# Shaping a minibinder for phage tail tube protein gp19

A tryptophan on an exposed strand marks this site on phage tail tube protein gp19 from Halobacteria. Beside it lies a helix bearing further aromatic side chains, with arginines around the rim.

Target sequence: MTAAGSDPYGAHRFRVRCDALPKLGLSEVRGLSVAVESPTRDESEPEPRRPDAGGRGRRRRKRSGPRPRPRPRSPSRRETSSPPLELRRGVTDDRSLWAWFRAWVDGETTPQDVRICLLDATGEPVRGWVCRAATPVRWTGPHLVADAAAVATESLELTHEGIDAVTDLDECAD

Starting minibinder, 66 residues: MLENLELLYLEILAAPSEDPNTYRGIAYFYDYEKDKEVEYYAFIDKKAEEPKLLGIYRGDELIRFN

The two are predicted to dock like this:
């Protein structure tokens, strides 16, 4: 028999905290991903580029146009991008996702850090992330279908300024 | 409400609305005459505690629901 501590868990136990939301359970968080943006493809050629006789035009058809301005070393080859964060839950009598959306559209809130923490089988945080300065952009209501197997859910999509890993797990304390 | 349309779900957008009493959204319906899903720009009541579809635009026609 496997001991409980040896099970590959954590992915189904998580906590989301944000000042705009009460402590509530979510069924799913999507969009917690980070892609490293490559330098522009036009600048990634391993060989020295041709001397400036032209750059990339707006039409992108010819490469003989004016050379783009010299590429400074990008402030970061580690620039990143993420899809919107999506918080999903089963429909309950709790309306806090809708309430946050309303408050944001009505100018009653400011951007919020959203902390997402993965928990072990005993409920202790083991990993965490912060989506910085998140703001609502879309609320999606339950999809009303006659399929009794479908779980009615609602979701809130958030745009944000990036994701940082939590380095001090005390920040994930409930 | 139109007899051949069944509401499937709503999306409500954080876009500015010209009407201070509504949010802008999209209402998704199943259209039993066309046997397909259709969508319309919609307006949603700001004053309700829950999202409430007030009406849709079908082309230039404004259709209000009870």
């Amino acid at each position: 028999m496997t001991a409980a501590g040896s099970d590959p868990y954590g992915a189904h136990r998580f906590r989301v905290r944000c000042d705009a939301l009460p402590k509530l359970g979510l069924s799913e968080v999507r969009g917690l991903s980070v892609a490293v943006e490559s330098p522009t493809r036009d600048e990634s050629e391993p060989e020295p580029r041709r001397p400036d006789a032209g750059g990339r035009g707006r039409r992108r058809r010819k490469r003989s146009g004016p050379r783009p301005r010299p590429r400074p070393r990008s402030p970061s080859r580690r620039e990143t991008s993420s899809p919107p964060l999506e918080l999903r839950r089963g429909v309950t009598d709790d309306r806090s996702l809708w309430a946050w959306f309303r408050a944001w559209v009505d100018g009653e809130t400011t951007p919020q850090d959203v902390r997402i923490c993965l928990l072990d089988a005993t409920g202790e945080p083991v990993r965490g992330w912060v989506c910085r300065a998140a703001t609502p952009v879309r609320w999606t209501g339950p999809h009303l279908v006659a399929d009794a197997a479908a779980v009615a859910t609602e979701s809130l999509e958030l745009t944000h300024e990036g994701i940082d890993a939590v380095t001090d797990l005390d920040e994930c304390a409930d | 409400m139109l007899e051949n349309l069944e509401l499937l779900y709503l999306e409500i957008l954080a876009a500015p609305s010209e009407d201070p009493n509504t949010y802008r959204g999209i209402a998704y319906f199943y259209d039993y005459e066309k046997d397909k899903e259709v969508e319309y720009y919609a307006f949603i009541d700001k004053k309700a505690e829950e999202p409430k579809l007030l009406g849709i635009y079908r082309g230039d026609e404004l259709i209000r629901f009870n």

All structures and outcomes here are computed, with each effect judged from a model's prediction of the interface and nothing measured in a laboratory.

The binder's first strand pairs with the target through backbone hydrogen bonds, from Leu8 to the target's Leu144, Leu10 to Gly141, Ile12 to Trp139 and Ala14 to Val137. Binder residues Ile12, Tyr23 and Pro51 pack around the target's Trp98, while Glu11 and Glu50 form salt bridges with its Arg138 and Arg95. Each variant is compared with the parent, the best design so far, and its replacements are kept only if it improves on that parent.

## L13W and K47Y

L13W with K47Y is predicted to be tolerated. On the binder's first strand, Trp13 rests on the target's Arg138 as leucine did, while Tyr47, in a loop, only grazes its Arg102. The larger rings seem to add little useful contact.

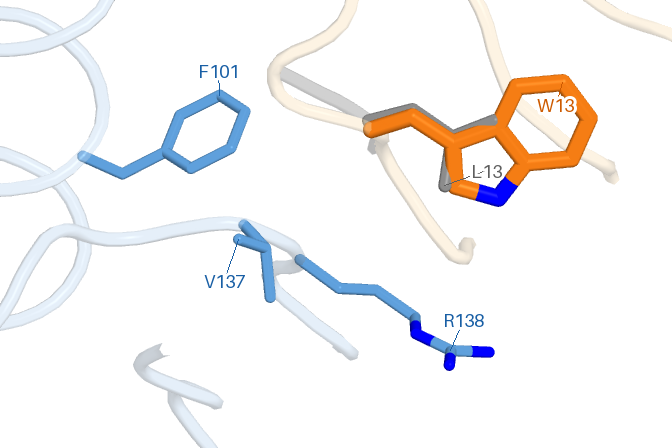
L13W near the target's Phe101, Val137 and Arg138, with the old side chain gray, the new one orange and target residues blue. Here and below, any dashes link polar atoms that lie close in one sampled model; the discussion ignores those that don't recur across predictions.

## E11D and Y23D

Combining E11D and Y23D brings a large predicted loss, and the model cannot place the binder reliably. Aspartate shortens the acid that reached the target's Arg138. On the second strand, it also substitutes a charge for the ring that covered the target's Trp98, Arg102 and Val105, a plausible but unisolated cause.

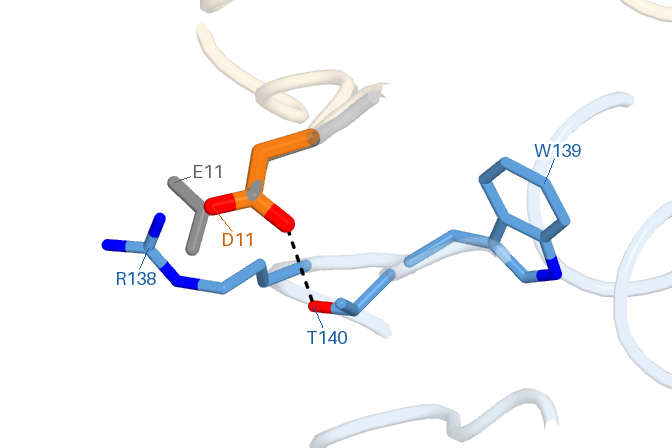
E11D beside the target's Arg138, Trp139 and Thr140.

## Y9L and L10I

The pair Y9L and L10I is predicted to be damaging. Leu9 still lies against the target's Thr140 and His143, and Ile10 keeps the backbone bond to Gly141. With the same partners retained, the contacts do not explain the loss.

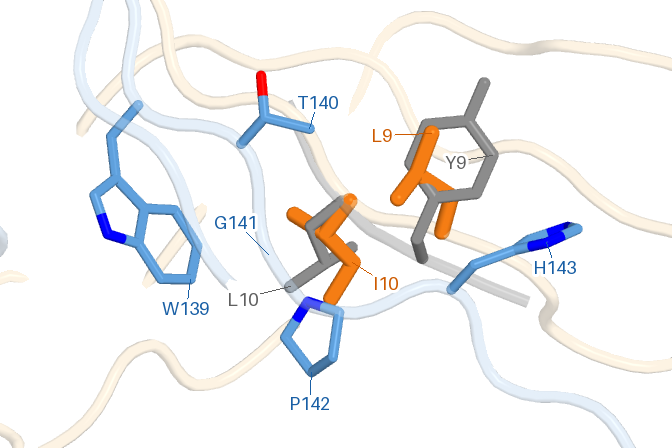
Y9L and L10I along the target's Trp139 to His143.

## E11R and Y23F

For E11R with Y23F, the predicted loss is large, and no dependable pose emerges. Arginine removes the acid that paired with the target's Arg138, and phenylalanine lacks the hydroxyl available to bond with its Asp106. Their separate effects are unknown.

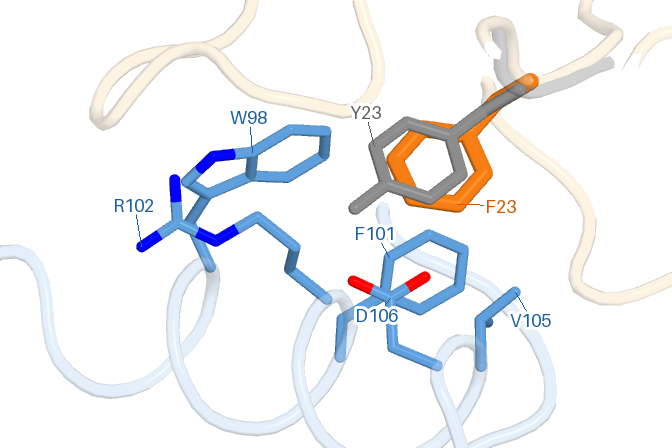
Y23F among the target's Trp98, Phe101, Arg102, Val105 and Asp106.

## A14L and E50D

A14L plus E50D is predicted to be severely damaging, leaving the binder's placement uncertain. Ala14, just past the first strand, fitted against the target's Phe101 and Val137, where leucine may be too bulky. The shorter Asp50 may also struggle to reach the target's Arg95.

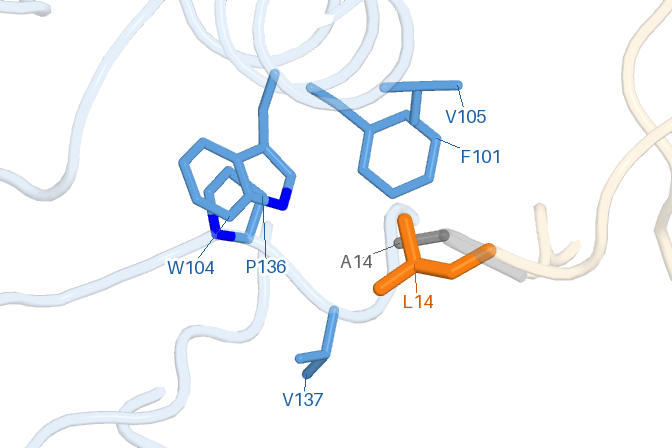
A14L near the target's Phe101, Trp104 and Val137.

## K47E and L54V

K47E and L54V leave the prediction essentially unchanged. Glu47 merely brushes the target's Arg102, and position 54, on the fourth strand, makes no lasting contact with either side chain. An opposite charge nearby does not guarantee a salt bridge.

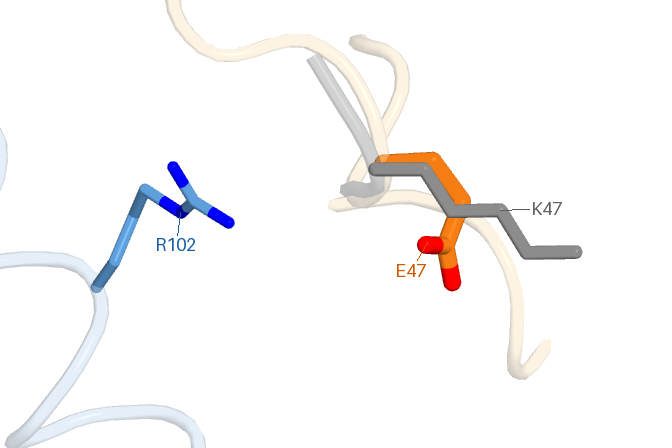
K47E near the target's Arg102.

## L13Y and K52H

L13Y with K52H is predicted to be advantageous and becomes the parent. Tyr13 takes over leucine's packing on the target's Arg138, while loop position 52 remains out of steady contact. Elsewhere, the binder's Tyr23 picks up the target's Phe101, and its Lys46 loses a salt bridge to Asp106. Tyrosine can lie favorably against arginine, but tryptophan brought no gain here, and neither replacement can be credited alone.

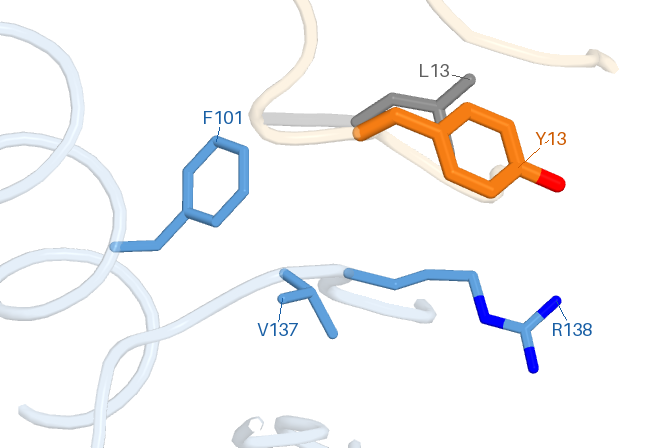
L13Y near the target's Phe101, Val137 and Arg138.

## Y23M and P51L

Y23M and P51L together have a neutral predicted effect. Met23 keeps the target's Arg102 and Val105 but gives up Trp98 and Phe101. Leu51 covers the target's Trp98 and Trp139 as proline did, and the binder's Lys46 now touches Val105. This patch appears to accept different nonpolar shapes.

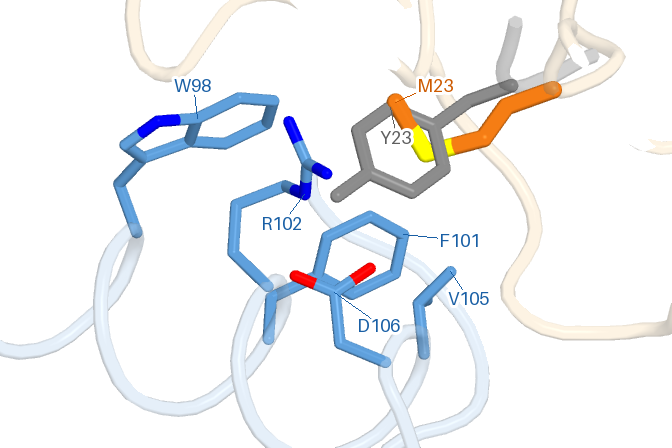
Y23M facing the target's Trp98, Phe101, Arg102 and Val105.

## L7F and K47N

The model predicts that L7F with K47N is tolerated. Phe7, on the first strand, meets the target's Leu144 just as leucine did, and Asn47 hardly reaches its Arg102. The binder's Lys46 recovers its salt bridge to Asp106 without evident benefit.

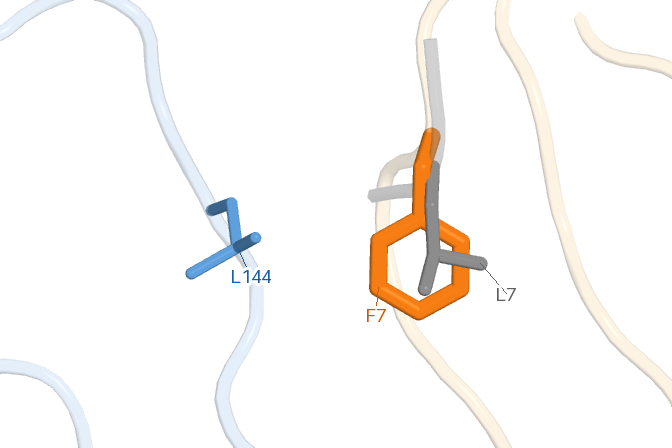
L7F beside the target's Leu144.

## E11K and A14W

A large predicted loss follows E11K with A14W, and the complex has no trustworthy pose. Lysine cannot reproduce the salt bridge to the target's Arg138, and tryptophan demands far more room than alanine beside its Phe101 and Val137. Both variants with a bulky residue 14 have now lost, which suggests crowding.

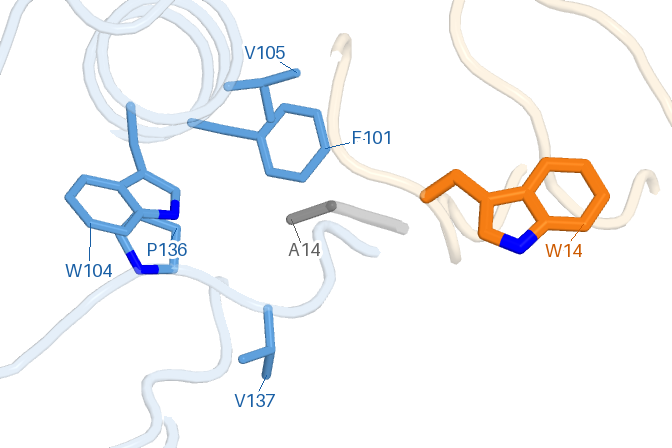
A14W, laid onto the earlier design's pose, near the target's Phe101, Trp104 and Val137.

## E3P and A14S

E3P with A14S gives a predicted gain, and both are carried forward. Ser14 preserves alanine's packing on the target's Phe101 and Val137 and the backbone bond to Val137, then adds a hydrogen bond to the backbone of Pro136. A small hydroxyl seems well suited to this space. Loop position 3 has no steady target contact before or after, though proline could contribute indirectly.

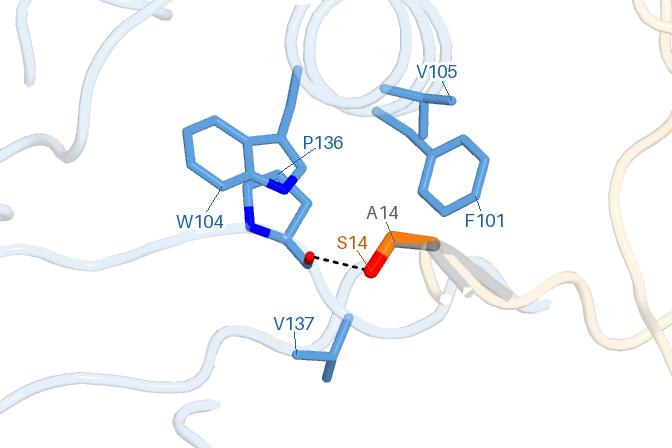
A14S near the target's Phe101, Pro136 and Val137.

## Y13N and E50S

Y13N and E50S are predicted to be strongly damaging. Tyr13 packed on and hydrogen-bonded to the target's Arg138, whereas asparagine scarcely touches it, and the binder's Glu11 loses its salt bridge there too. Ser50 offers the target's Arg95 a hydrogen bond in place of packing and charge pairing. Both arginines are less engaged, which may outweigh new contacts with the target helix.

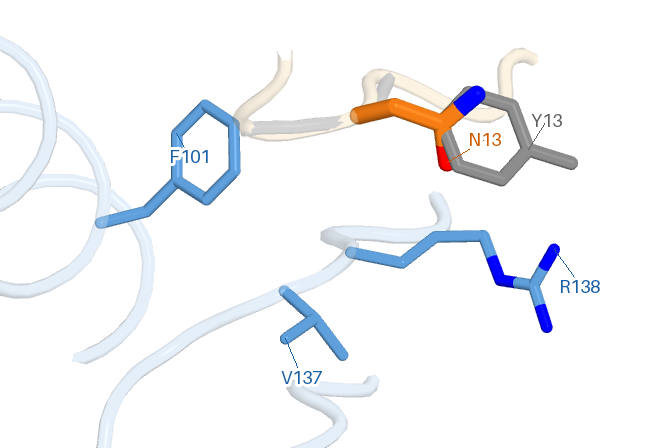
Y13N near the target's Phe101, Val137 and Arg138.

## E6L and E11K

With E6L and E11K, the prediction holds level. Leu6, on the first strand, reaches the target's Val145, which glutamate did not. Lys11 still packs on the target's Arg138 and Thr140, although like charges now sit close together. The salt bridge therefore looks dispensable, unless Leu6 compensates, and Trp14 becomes the likelier cause of the earlier loss with E11K.

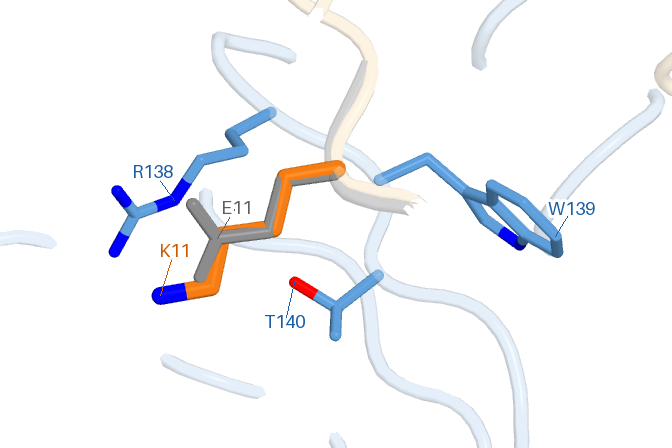
E11K beside the target's Arg138, Trp139 and Thr140.

## I12L and E50Y

Pairing I12L with E50Y produces a predicted loss. Leu12 retains isoleucine's contacts with the target's Trp98, Phe101 and Trp139, though neighboring Ser14 slips off Phe101. Tyr50 leaves the target's Arg95 for Trp139, forfeiting the salt bridge. Either the altered fit or the missing charge pair could be responsible.

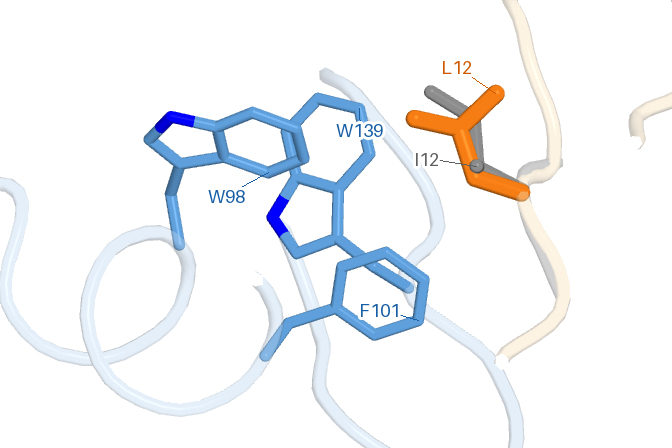
I12L among the target's Trp98, Phe101 and Trp139.

## E39S and Y57R

E39S with Y57R is predicted to be advantageous, making this variant the new parent. These positions lie on the binder's third and fourth strands, and neither holds a steady target contact before or after. The pair makes the binder less negative, but the contacts leave the gain unexplained.

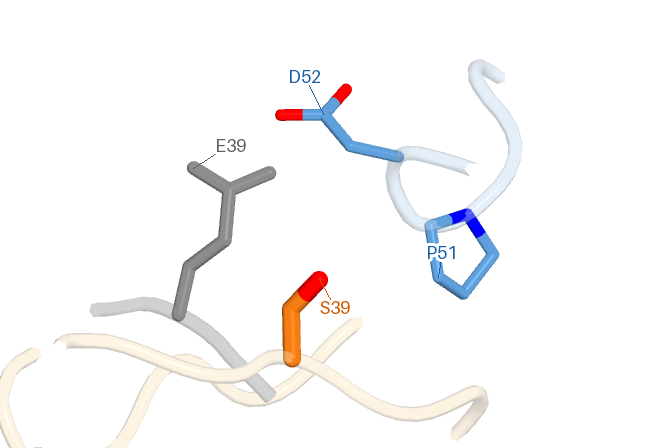
E39S with the target's Pro51 and Asp52.

## L8E and E11D

L8E and E11D are tolerated in the prediction. Glu8 keeps the backbone bond to the target's Leu144 and adds packing on Val145. Asp11 maintains the salt bridge to the target's Arg138 and exchanges packing on Thr140 for a hydrogen bond. Since the shorter acid can reach, suspicion for the earlier loss with E11D shifts toward Y23D.

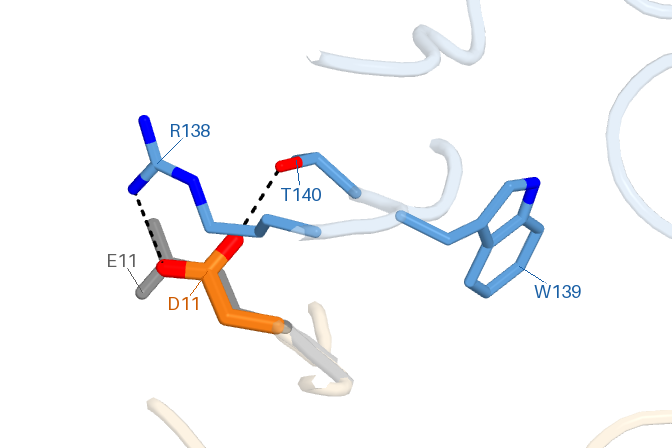
E11D next to the target's Arg138, Trp139 and Thr140.

## L8D and Y9M

L8D plus Y9M brings neither a predicted gain nor a loss. Asp8 keeps leucine's backbone pairing and adds hydrogen bonds to the target's His143 and the backbone of Leu144 and Val145. Met9 covers the target's Thr140 and His143 as tyrosine did. The new bonds may simply replace bonds to water.

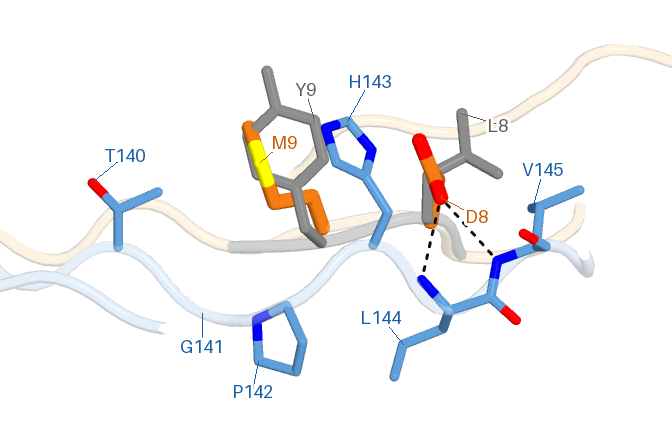
L8D and Y9M along the target's Thr140 to Val145.

## Y13K and E49T

Y13K with E49T is predicted to be heavily damaging. Lys13 still lies on the target's Arg138 but brings a positive charge where the ring was neutral. In the loop, Thr49 loses the backbone hydrogen bond that Glu49 made to the target's Trp98, and the binder's Tyr23 shifts off Phe101. Repulsion and a loosened loop could both contribute.

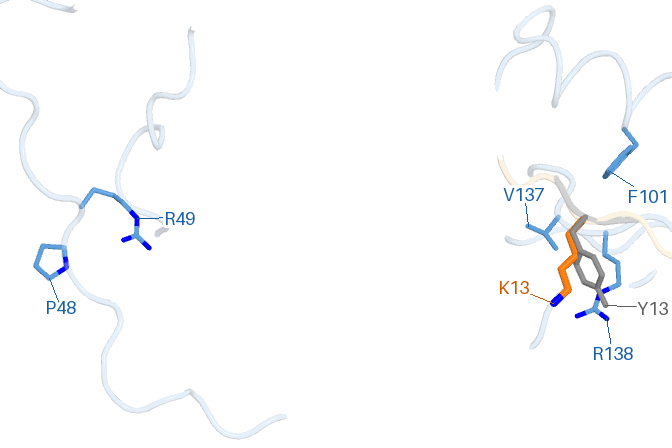
Y13K near the target's Phe101, Val137 and Arg138.

## The resulting design

The best design carries E3P, L13Y, A14S, E39S, K52H and Y57R. Its interface is modelled with confidence, and its predicted gain over the start is large.

Final sequence: MLPNLELLYLEIYSAPSEDPNTYRGIAYFYDYEKDKEVSYYAFIDKKAEEPHLLGIRRGDELIRFN

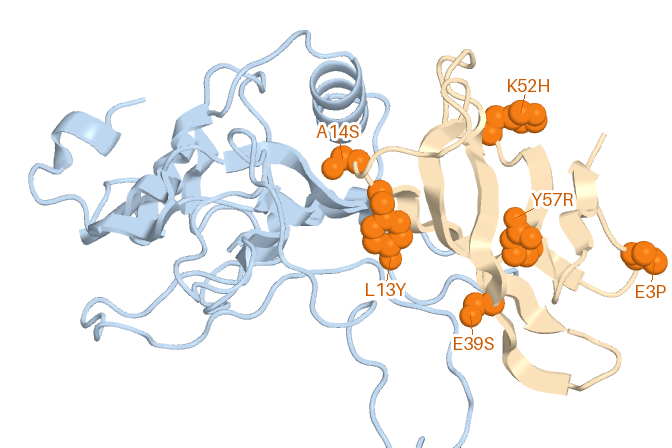
The final complex, with the target pale blue, the binder pale orange and side chains that differ from the start as orange spheres.

## What this target wants

The predictions favor a binder strand paired with the target through the backbones of positions 8, 10, 12 and 14. Nonpolar surface at binder positions 12, 23 and 51 should cover the patch formed by the target's Trp98, Phe101, Val105 and Trp139. Isoleucine, tyrosine and proline serve there, and methionine at 23 with leucine at 51 is also accepted.

The models also prefer a sizable uncharged residue such as tyrosine at 13 against the target's Arg138, a small one such as serine at 14 near Pro136, and glutamate at 50 facing Arg95. Binder positions 8, 11 and 47 allow some variety.

Although the evidence comes from paired replacements, the predictions argue against bulk at 14, asparagine or lysine at 13, aspartate at 23, and changes that disturb the loop contacts of Glu49 and Glu50.